Binding a DUF1292 domain-containing protein with an antibody Fv

The site on this DUF1292 domain-containing protein poses a problem of mixed chemistry. Its strands set nonpolar side chains beside charged ones, and a helix leads into a loop bearing acidic, aromatic and basic groups. A binder has to cover the greasy surface while offering partners to the polar groups it takes out of water.

Target: MRNEIGLMEENLDNLVGQQLHLEINDQGVFDYDIVKLFAVNNTRYLLAQRLSDEREGYLMKLDDLGDDWYTLRDIEDDAEWEAVRAASEYTGVLHR

Starting Fv: VH: QVQLQESGPGLVKPSQTLSLTCSFSGFSPSTGELIMGWIRQPSGKGLEWLAHILSSDDPYYNPSLKSRLTISKDTSKNQVSLKITSVTAADTAVYFCAHLYWLTDTFDYWGQGTLVTVSS VL: DIQMTQSTSSLSASVGDRVTITCRASQSINNYLNWYQQKPGKAVKLLIYYTSKLKSGVPSRFSGSGSGTDYTLTISSLQQEDFATYFCQQYYDIPLTFGQGTKLEIK

Folding the sequences together gives this model.
């Protein structure tokens, strides 16, 4: 199941600390806190932490819809996911 | 059960190179996803971050010390190492290794530390 | 470099007291702040991350708050095992930096 959430550009500055309700395949719906916002090659991503299990992270992509709208959605390409996962380790290096 | 243990020389003479090793275990599922770092504390003083090394083996160093520091990781041995060249009395401290958790940017597990004294 | 200042180096309190420890950053750090506890002879322990999130296994009497440059750690009802030194740490930018520590002592 894909998770998709529409966002306006003006809402992006306050994303960290907000909650997401995400459907996780074959497990159900879980609450996540957004803990990082960062960029790789001019595309923005976020990292969220599951409230019920602090060790469970989730990566999402901010897809540009035009007219200052974005959608949060899953990273479907495995190579992209791996690159973004690696980039998420850079503290203070990536765009915030 | 996560375990971190520092090993060091105890005593080092000025101008020499200080070499430290941290053995780590109990991280699941893979040591290839680990970020390890070094933090020191002079007696009665605060904590100073020295370096950490990413899962990719890309190092990050405290800029004030960068020219003297080398961090490396050997995942086949479950070890992370730090070298500090040209030591002086100012390098006398307890040296901690710690795990940096990528999801939260936290030093979530620390060793007990090893004292290194720089003296003639 | 971002300097972290804990203006109180030592604080005396009794079991059952409410204790507040403060930390100030030299610039805004957007809530990228952790709190640690250090006891002699023991490994340093993470308490709070991202200003207010409680690490799993840490008692609920610990809480964190703040924004911008000003942050606090609060212990709502002090216990015997809470006498220790507490450090704040920012992760907004490299180098990662710690406050000087606040030692909490028995009154």
């Amino acid at each position: 199941m894909r998770n998709e959430i529409g966002l306006m550009e003006e809402n992006l500055d306050n994303l960290v600390g907000q909650q997401l309700h995400l459907e996780i395949n074959d497990q159900g719906v879980f609450d996540y806190d957004i803990v990082k916002l960062f960029a790789v090659n001019n595309t923005r991503y976020l990292l969220a932490q599951r409230l019920s299990d602090e060790r469970e992270g989730y990566l999402m992509k901010l897809d540009d819809l035009g007219d200052d709208w974005y959608t949060l959605r899953d990273i479907e390409d495995d190579a992209e996911w791996e690159a973004v996962r690696a980039a998420s380790e850079y503290t203070g290096v990536l765009h915030r | 059960q996560v375990q971190l243990q520092e090993s060091g020389p105890g005593l080092v003479k000025p101008s020499q190179t200080l070499s430290l090793t941290c053995s780590f275990s109990g991280f699941s599922p893979s040591t290839g996803e680990l970020i390890m770092g070094w933090i020191r504390q002079p007696s009665g003083k605060g904590l100073e971050w020295l370096a950490h090394i990413l899962s990719s083996d890309d190092p990050y160093y405290n800029p004030s010390l960068k020219s003297r520091l080398t961090i490396s990781k050997d995942t086949s041995k479950n070890q992370v190492s730090l070298k500090i060249t040209s030591v002086t009395a100012a390098d006398t401290a307890v040296y901690f290794c710690a795990h940096l958790y990528w999801l939260t940017d936290t030093f979530d597990y620390w060793g007990q530390g090893t004292l290194v004294t720089v003296s003639s | 470099d971002i300097q972290m200042t804990q203006s109180t180096s030592s604080l005396s309190a009794s079991v059952g007291d409410r204790v507040t420890i403060t930390c100030r950053a030299s610039q805004s750090i957007n809530n990228y702040l952790n709190w640690y506890q250090q006891k002699p002879g023991k490994a340093v322990k993470l308490l709070i991350y991202y200003t207010s999130k409680l690490k799993s296994g840490v008692p609920s009497r610990f809480s964190g708050s703040g924004s911008g440059t000003d942050y606090t750690l609060t212990i709502s009802s002090l216990q015997q095992e809470d006498f220790a030194t507490y450090f704040c740490q920012q992760y907004y930018d490299i180098p990662l930096t710690f406050g000087q520590g606040t030692k909490l002592e028995i009154k």

The prefixes H: and L: mark the binder's heavy and light chains, unprefixed residues belong to the target, and numbering is sequential along each chain. All structures and binding changes here come from a computational model judging predicted interfaces, and none is measured. Each design makes one or more swaps in the incumbent, the best design so far.

1. H:W102L + L:Y92Q. In CDR-H3, H:Trp102 lies against Leu47, Arg85 and Ser88, and its backbone hydrogen-bonds to Lys36. In CDR-L3, L:Tyr92 grazes Gly92. With these swaps in place, predicted binding falls steeply, and the start remains the incumbent. The model cannot place the variant reliably. Leucine probably cannot span strand and helix as the broad indole does, though the two swaps are not tested separately.

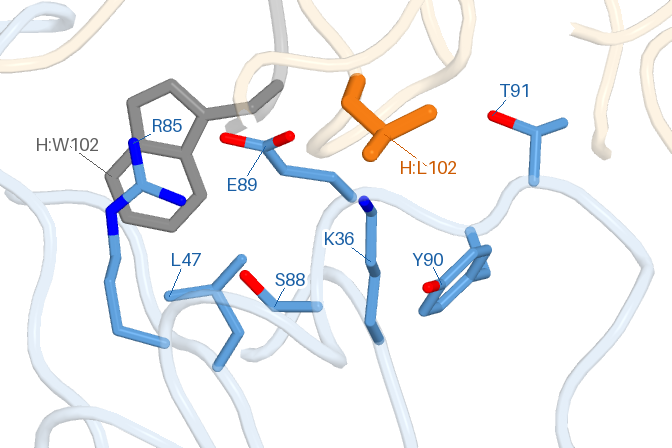
H:W102L laid onto the incumbent's pose, with the old side chain gray, the new one orange, and target residues including Lys36, Leu47, Arg85 and Ser88 blue. Throughout, dashed lines are the polar contacts of just the one model drawn; the description keeps to bonds found in a majority of the models.

2. H:Y60V + H:L100I + H:L103I. H:Tyr60 in CDR-H2 rests on Tyr90. In CDR-H3, H:Leu100 has no lasting contact, while H:Leu103 covers the strand residues Leu47, Gln49 and Gly57. With this trio, the binder is predicted to hold the target more tightly and becomes the incumbent. H:Val60 lets go of Tyr90, H:Ile100 brushes Thr91, H:Ile103 keeps leucine's partners, and L:Tyr91 gains a backbone-to-backbone hydrogen bond with Gly92. Isoleucine may fit the strands better, but this design alone cannot assign credit.

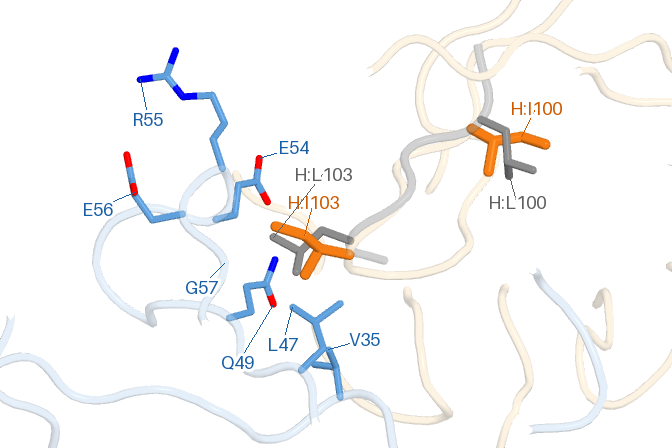
H:L103I and H:L100I, with target residues including Leu47, Gln49 and Gly57.

3. H:Y101F. In the incumbent, H:Tyr101 of CDR-H3 hydrogen-bonds to the backbone of Glu54. The swap seems to help modelled binding and is carried forward. H:Phe101 lies against Glu54 and Arg55, while the bond between L:Tyr91 and Gly92 disappears. Charged residues have nonpolar stems too, and a plain ring may use that surface without the cost of stripping water from a hydroxyl.

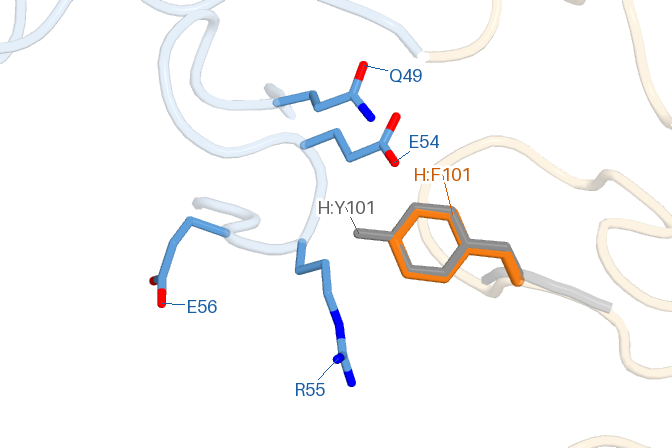
H:Y101F beside Gln49, Glu54, Arg55 and Glu56.

4. H:I35A + L:Y92L. H:Ile35 in CDR-H1 contacts Glu89, and L:Tyr92 now leans on His95. The pair leaves the Fv a weaker predicted binder, so the incumbent stands. H:Ala35 hardly reaches Glu89, while L:Leu92 still meets His95. New contacts from H:Trp102 to Glu89 and from L:Ser56 to Glu54 do not compensate. Lost packing at H:35 is a plausible cause, although either swap could contribute.

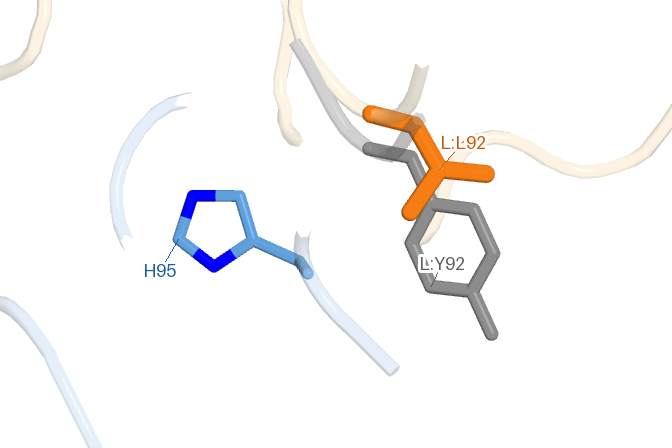
L:Y92L beside His95.

5. H:D58E. H:Asp58 in CDR-H2 hydrogen-bonds to Tyr90. The change seems to do nothing for computed binding, and aspartate stays. Glutamate keeps the bond and also rests against Tyr90. The extra contact may be offset by the cost of ordering a longer side chain.

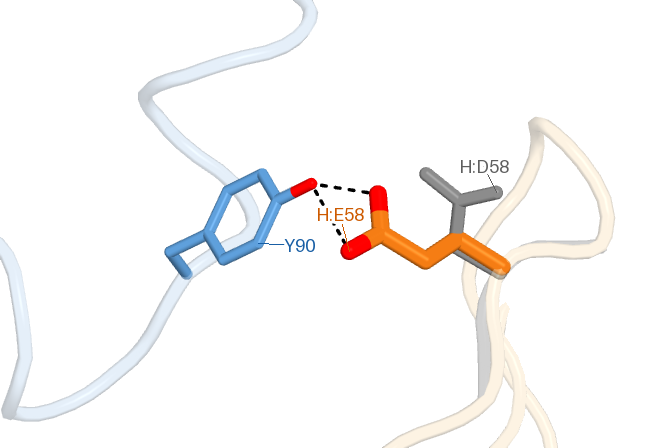
H:D58E beside Tyr90.

6. H:I100L. This restores the starting residue at a CDR-H3 position that currently has no persistent target contact. With leucine in place, predicted binding is about the same as for the incumbent, which keeps isoleucine. H:Leu100 only skims Thr91, so this position probably contributes little to the gain in design 2.

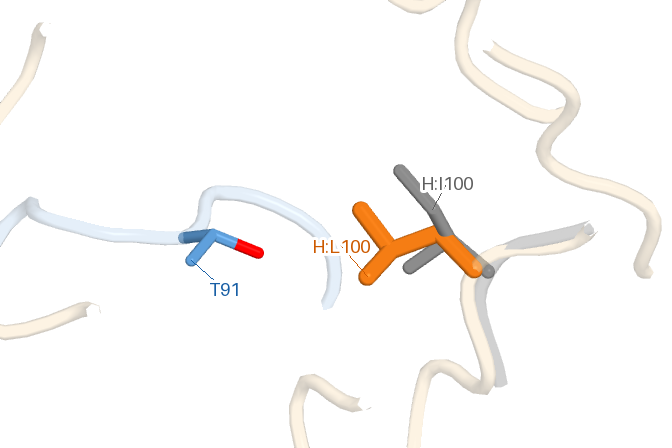
H:I100L beside Thr91.

7. H:S56K + H:D105S + L:Y49A. H:Ser56 in CDR-H2 has no regular partner, H:Asp105 in CDR-H3 forms a salt bridge with Lys36, and the framework residue L:Tyr49 hydrogen-bonds to Gln49. With these swaps in place, predicted binding drops sharply, and none is kept. No dependable structure emerges. Serine cannot balance a positive charge and alanine has no hydroxyl, so the loss of polar links to the strands is a likely, though unisolated, cause.

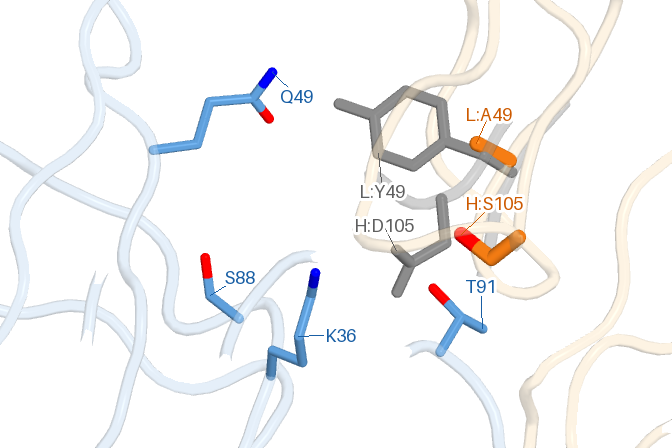
H:D105S and L:Y49A laid onto the incumbent's pose, with Lys36, Gln49, Ser88 and Thr91.

8. H:F101R + H:W102Y. H:Phe101 touches Glu54 and Arg55, while H:Trp102 reaches Lys36, Leu47, Arg85 and Ser88. With both CDR-H3 swaps, the binder is expected to bind far less tightly, and the incumbent holds. The model settles on no clear arrangement. Arginine may be repelled by Arg55, and tyrosine may underfill the tryptophan's space. The latter would agree with design 1, but both designs carry a second swap.

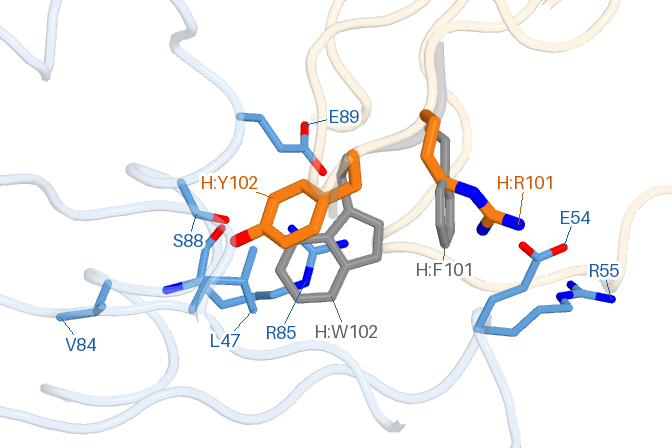
H:W102Y and H:F101R laid onto the incumbent's pose, near Leu47, Glu54, Arg55, Arg85 and Ser88.

9. H:E33A + L:Y92F. H:Glu33 in CDR-H1 grazes Arg85 and Glu89, and L:Tyr92 rests on His95. The pair seems to help predicted binding, giving a new incumbent. H:Ala33 remains marginal, while L:Phe92 lies against Arg96 and hydrogen-bonds to it through its own backbone. H:His52 gains a bond to the Tyr90 backbone, H:Val60 meets Thr91 and H:Asp105 meets Tyr90, as H:Leu54 and H:Asp58 loosen their hold on this loop. Removing an acid near Glu89 and removing a hydroxyl could each help the loop settle.

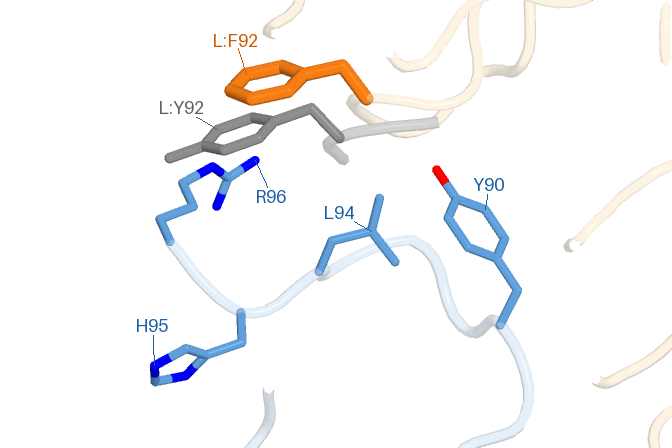
L:Y92F with Tyr90, Leu94, His95 and Arg96.

10. L:Y32K. L:Tyr32 in CDR-L1 sits against Leu94. The swap leaves the Fv a weaker binder in the model and is dropped. Lysine finds no stable partner and the pose shifts: H:His52 moves from Tyr90 to Leu94, H:Leu54 returns to Tyr90, and H:Val60 and H:Asp105 lose their loop contacts. A ring probably suits the nonpolar Leu94 better than a flexible, charged chain does.

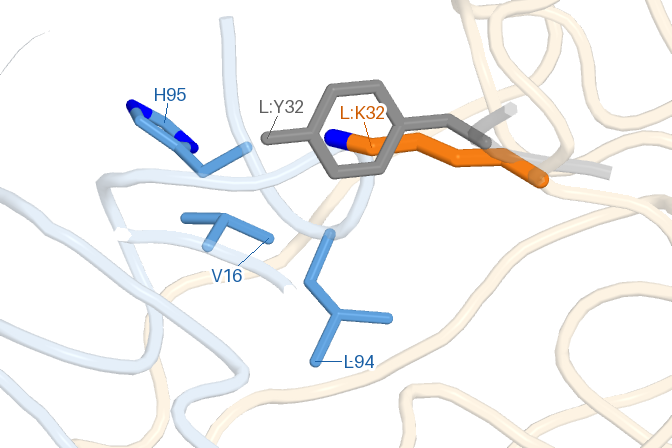
L:Y32K with Val16, Leu94 and His95.

11. L:S56V. L:Ser56 in CDR-L2 touches Glu54 and hydrogen-bonds to it through its own backbone. The change seems to hurt predicted binding, so serine stays. Valine keeps the contact without the bond, and L:Tyr91 loses its packing against Tyr90. A branched side chain may hinder the close backbone approach that the bond needs.

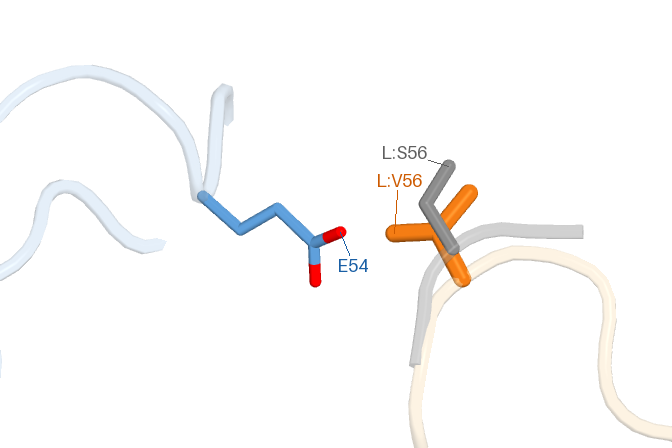
L:S56V beside Glu54.

12. L:Y32F + L:S56V + L:Y91S. L:Tyr32 contacts Leu94, and L:Ser56 bonds to Glu54. L:Tyr91 in CDR-L3 lies against Tyr90 and Leu94, with its backbone bonded to Tyr90. With these swaps in place, computed binding is weaker than for the incumbent, which stands. L:Phe32 and L:Phe92 meet His95, L:Ser91 only brushes Thr91 and His95, and L:Tyr49 gains a bond to Glu54. The backbone bonds from L:56, L:91 and L:92 all vanish. Since L:S56V is unfavorable alone, the cost of the other swaps is uncertain.

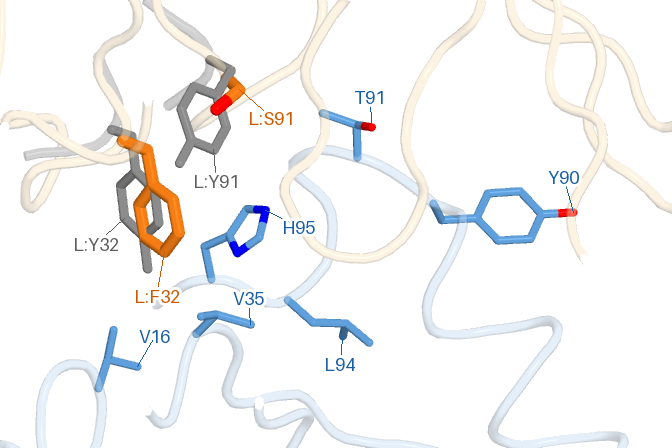
L:Y32F and L:Y91S, with target residues including Tyr90, Thr91, Leu94 and His95.

13. H:A33S + H:I103Y. H:Ala33 lightly touches Arg85 and Glu89, and H:Ile103 covers Leu47, Gln49 and Gly57. With this pair in place, predicted binding falls a long way, and neither swap is kept. Yet H:Ser33 bonds to Glu89, and H:Tyr103 extends to Arg55 and Glu56, bonding to the backbones of Arg55 and Gly57. Meanwhile H:His52, H:Val60 and H:Asp105 lose their contacts with Tyr90 and Thr91. The bulky ring may change how the heavy chain sits, so local gains can come at a price elsewhere.

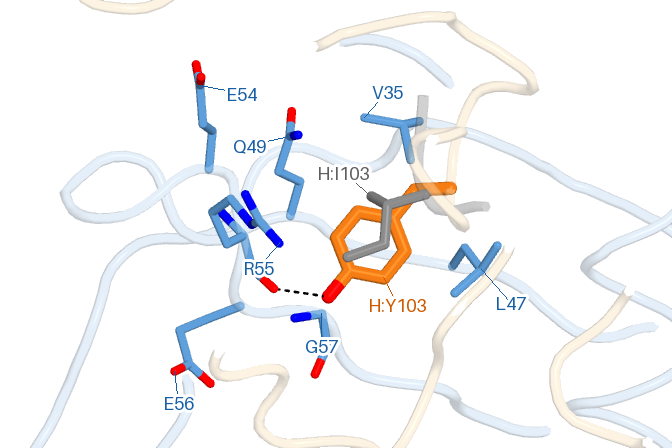
H:I103Y, with target residues including Leu47, Gln49, Arg55, Glu56 and Gly57.

14. H:D105I + L:Y50R + L:L96I. H:Asp105 pairs with Lys36 and touches Tyr90, L:Tyr50 in CDR-L2 covers Val16, and L:Leu96 in CDR-L3 meets Tyr90. The combination seems to hurt modelled binding badly and is discarded. Its placement is too uncertain for contacts to be read. As in design 7, Lys36 is denied its acidic partner, and arginine would also put charge beside the nonpolar Val16. Any of the swaps may contribute.

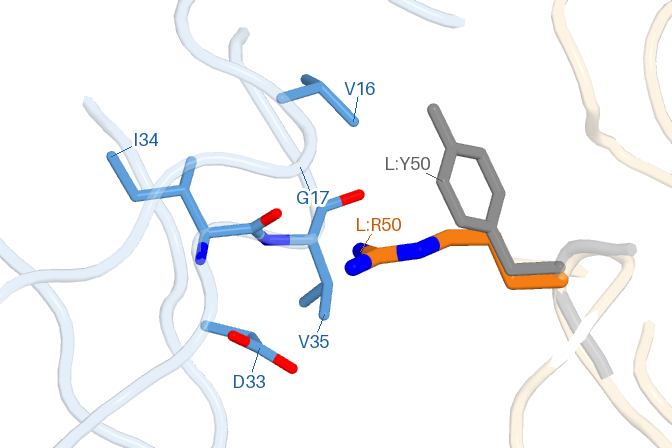
L:Y50R laid onto the incumbent's pose, near Val16, Asp33 and Val35.

15. L:F92Y. This restores the hydroxyl on the CDR-L3 residue that touches and bonds to Arg96. The swap leaves the Fv a weaker predicted binder, and phenylalanine stays. Tyrosine gives up Arg96 for glancing contacts with Tyr90, Leu94 and His95, while L:Tyr91 and L:Ile94 lose packing against Tyr90 and Thr91 respectively. The hydroxyl apparently disturbs the seating of CDR-L3, which suggests that L:Y92F supplies at least part of the gain in design 9.

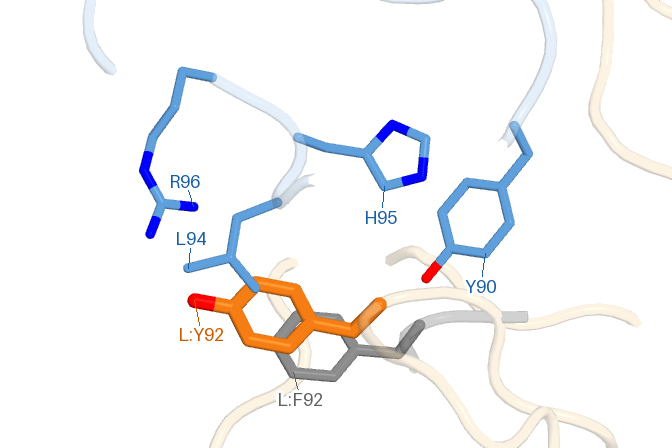
L:F92Y with Tyr90, Leu94, His95 and Arg96.

16. H:I103L. Leucine returns to the CDR-H3 position over Leu47, Gln49 and Gly57. The change seems to hurt predicted binding greatly, so isoleucine stays. Leucine keeps those partners and adds Val35, but H:Val60, L:Tyr91 and L:Ile94 lose packing against Tyr90 or Thr91. The local contacts do not explain so large a drop. Isoleucine, branching nearer the backbone, may position the Fv to reach strands and loop together, making it a likely contributor in design 2.

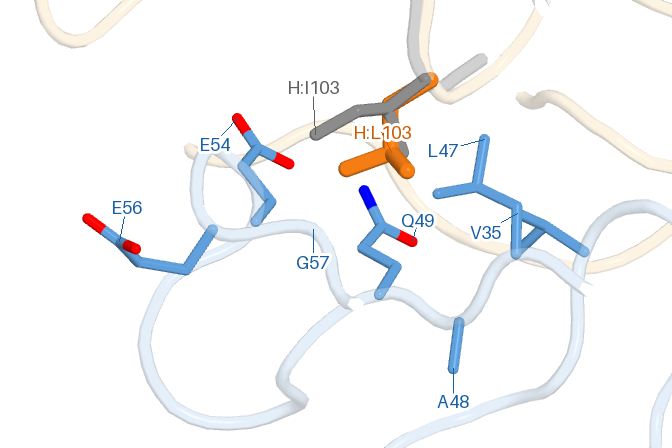
H:I103L, with target residues including Val35, Leu47, Gln49 and Gly57.

17. H:L54Y + H:V60I + L:Y50R. In CDR-H2, H:Leu54 skims Glu89, Tyr90 and Thr91, and H:Val60 rests on Thr91. L:Tyr50 covers Val16. With these swaps in place, predicted binding is far weaker than for the incumbent, which is retained. The model gives no trustworthy complex. L:Y50R is shared with design 14, so charge beside Val16 is a suspect, but the larger CDR-H2 residues could also crowd the target's loop.

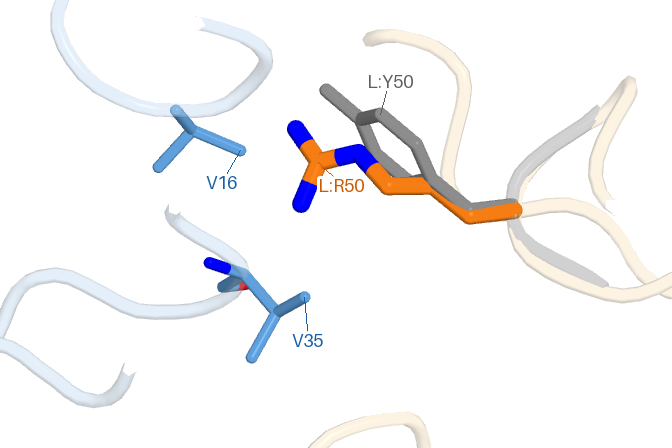
L:Y50R laid onto the incumbent's pose, with Val16 and Val35.

18. L:Y91K + L:D93T. Both CDR-L3 residues bond to Tyr90 through their backbones, and the L:Tyr91 ring lies against Tyr90 and Leu94. With this pair, the binder is predicted to bind much less tightly, and the incumbent stays. No convincing binding arrangement is found. Losing the ring probably removes support for the target's loop, consistent with design 12, though threonine could also distort the CDR-L3 backbone.

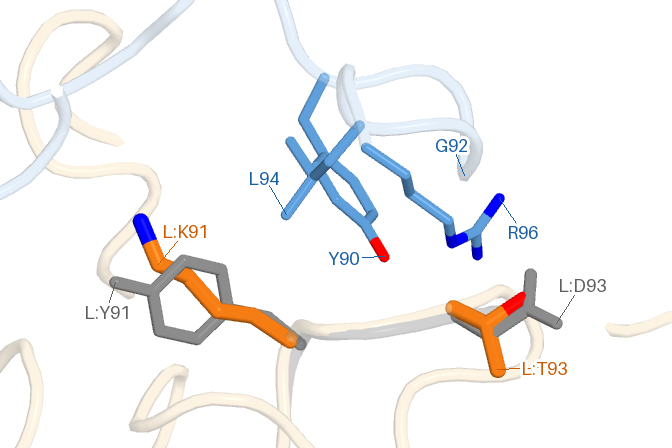
L:Y91K and L:D93T laid onto the incumbent's pose, with Tyr90, Gly92, Leu94 and Arg96.

The best of the series is design 9, which has a confidently modelled interface and is predicted to bind far better than the start. It carries H:E33A + H:Y60V + H:L100I + H:Y101F + H:L103I + L:Y92F.

Its sequence: VH: QVQLQESGPGLVKPSQTLSLTCSFSGFSPSTGALIMGWIRQPSGKGLEWLAHILSSDDPVYNPSLKSRLTISKDTSKNQVSLKITSVTAADTAVYFCAHIFWITDTFDYWGQGTLVTVSS VL: DIQMTQSTSSLSASVGDRVTITCRASQSINNYLNWYQQKPGKAVKLLIYYTSKLKSGVPSRFSGSGSGTDYTLTISSLQQEDFATYFCQQYFDIPLTFGQGTKLEIK

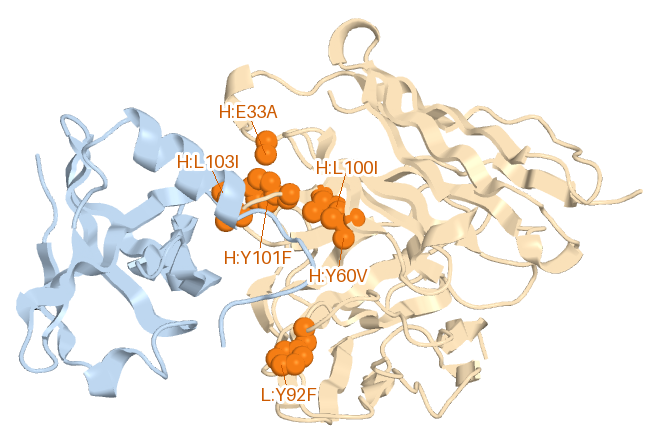
The whole final complex, with the target pale blue, the binder pale orange and the side chains that differ from the start as orange spheres.

The predictions favor a binder that holds the target's strands and its Glu89 to Arg96 loop at once. Single swaps give the clearest preferences: isoleucine at H:103 over the strands, phenylalanine at H:101 beside Glu54 and Arg55, phenylalanine at L:92 beside Arg96, a tyrosine ring at L:32 against Leu94, and a small serine at L:56. Combined swaps argue, less directly, for keeping the broad H:Trp102, the acid H:Asp105 opposite Lys36, the nonpolar H:Ile35, and the tyrosines at L:49, L:50 and L:91. H:58 and H:100 tolerate the conservative swaps tried.

The predictions disfavor hydroxyls on the rings at H:101 and L:92, valine at L:56, leucine and probably tyrosine at H:103, and positive charges in place of interface aromatics. Added local contact is not enough on this target when it comes with a looser hold on Tyr90 and Thr91.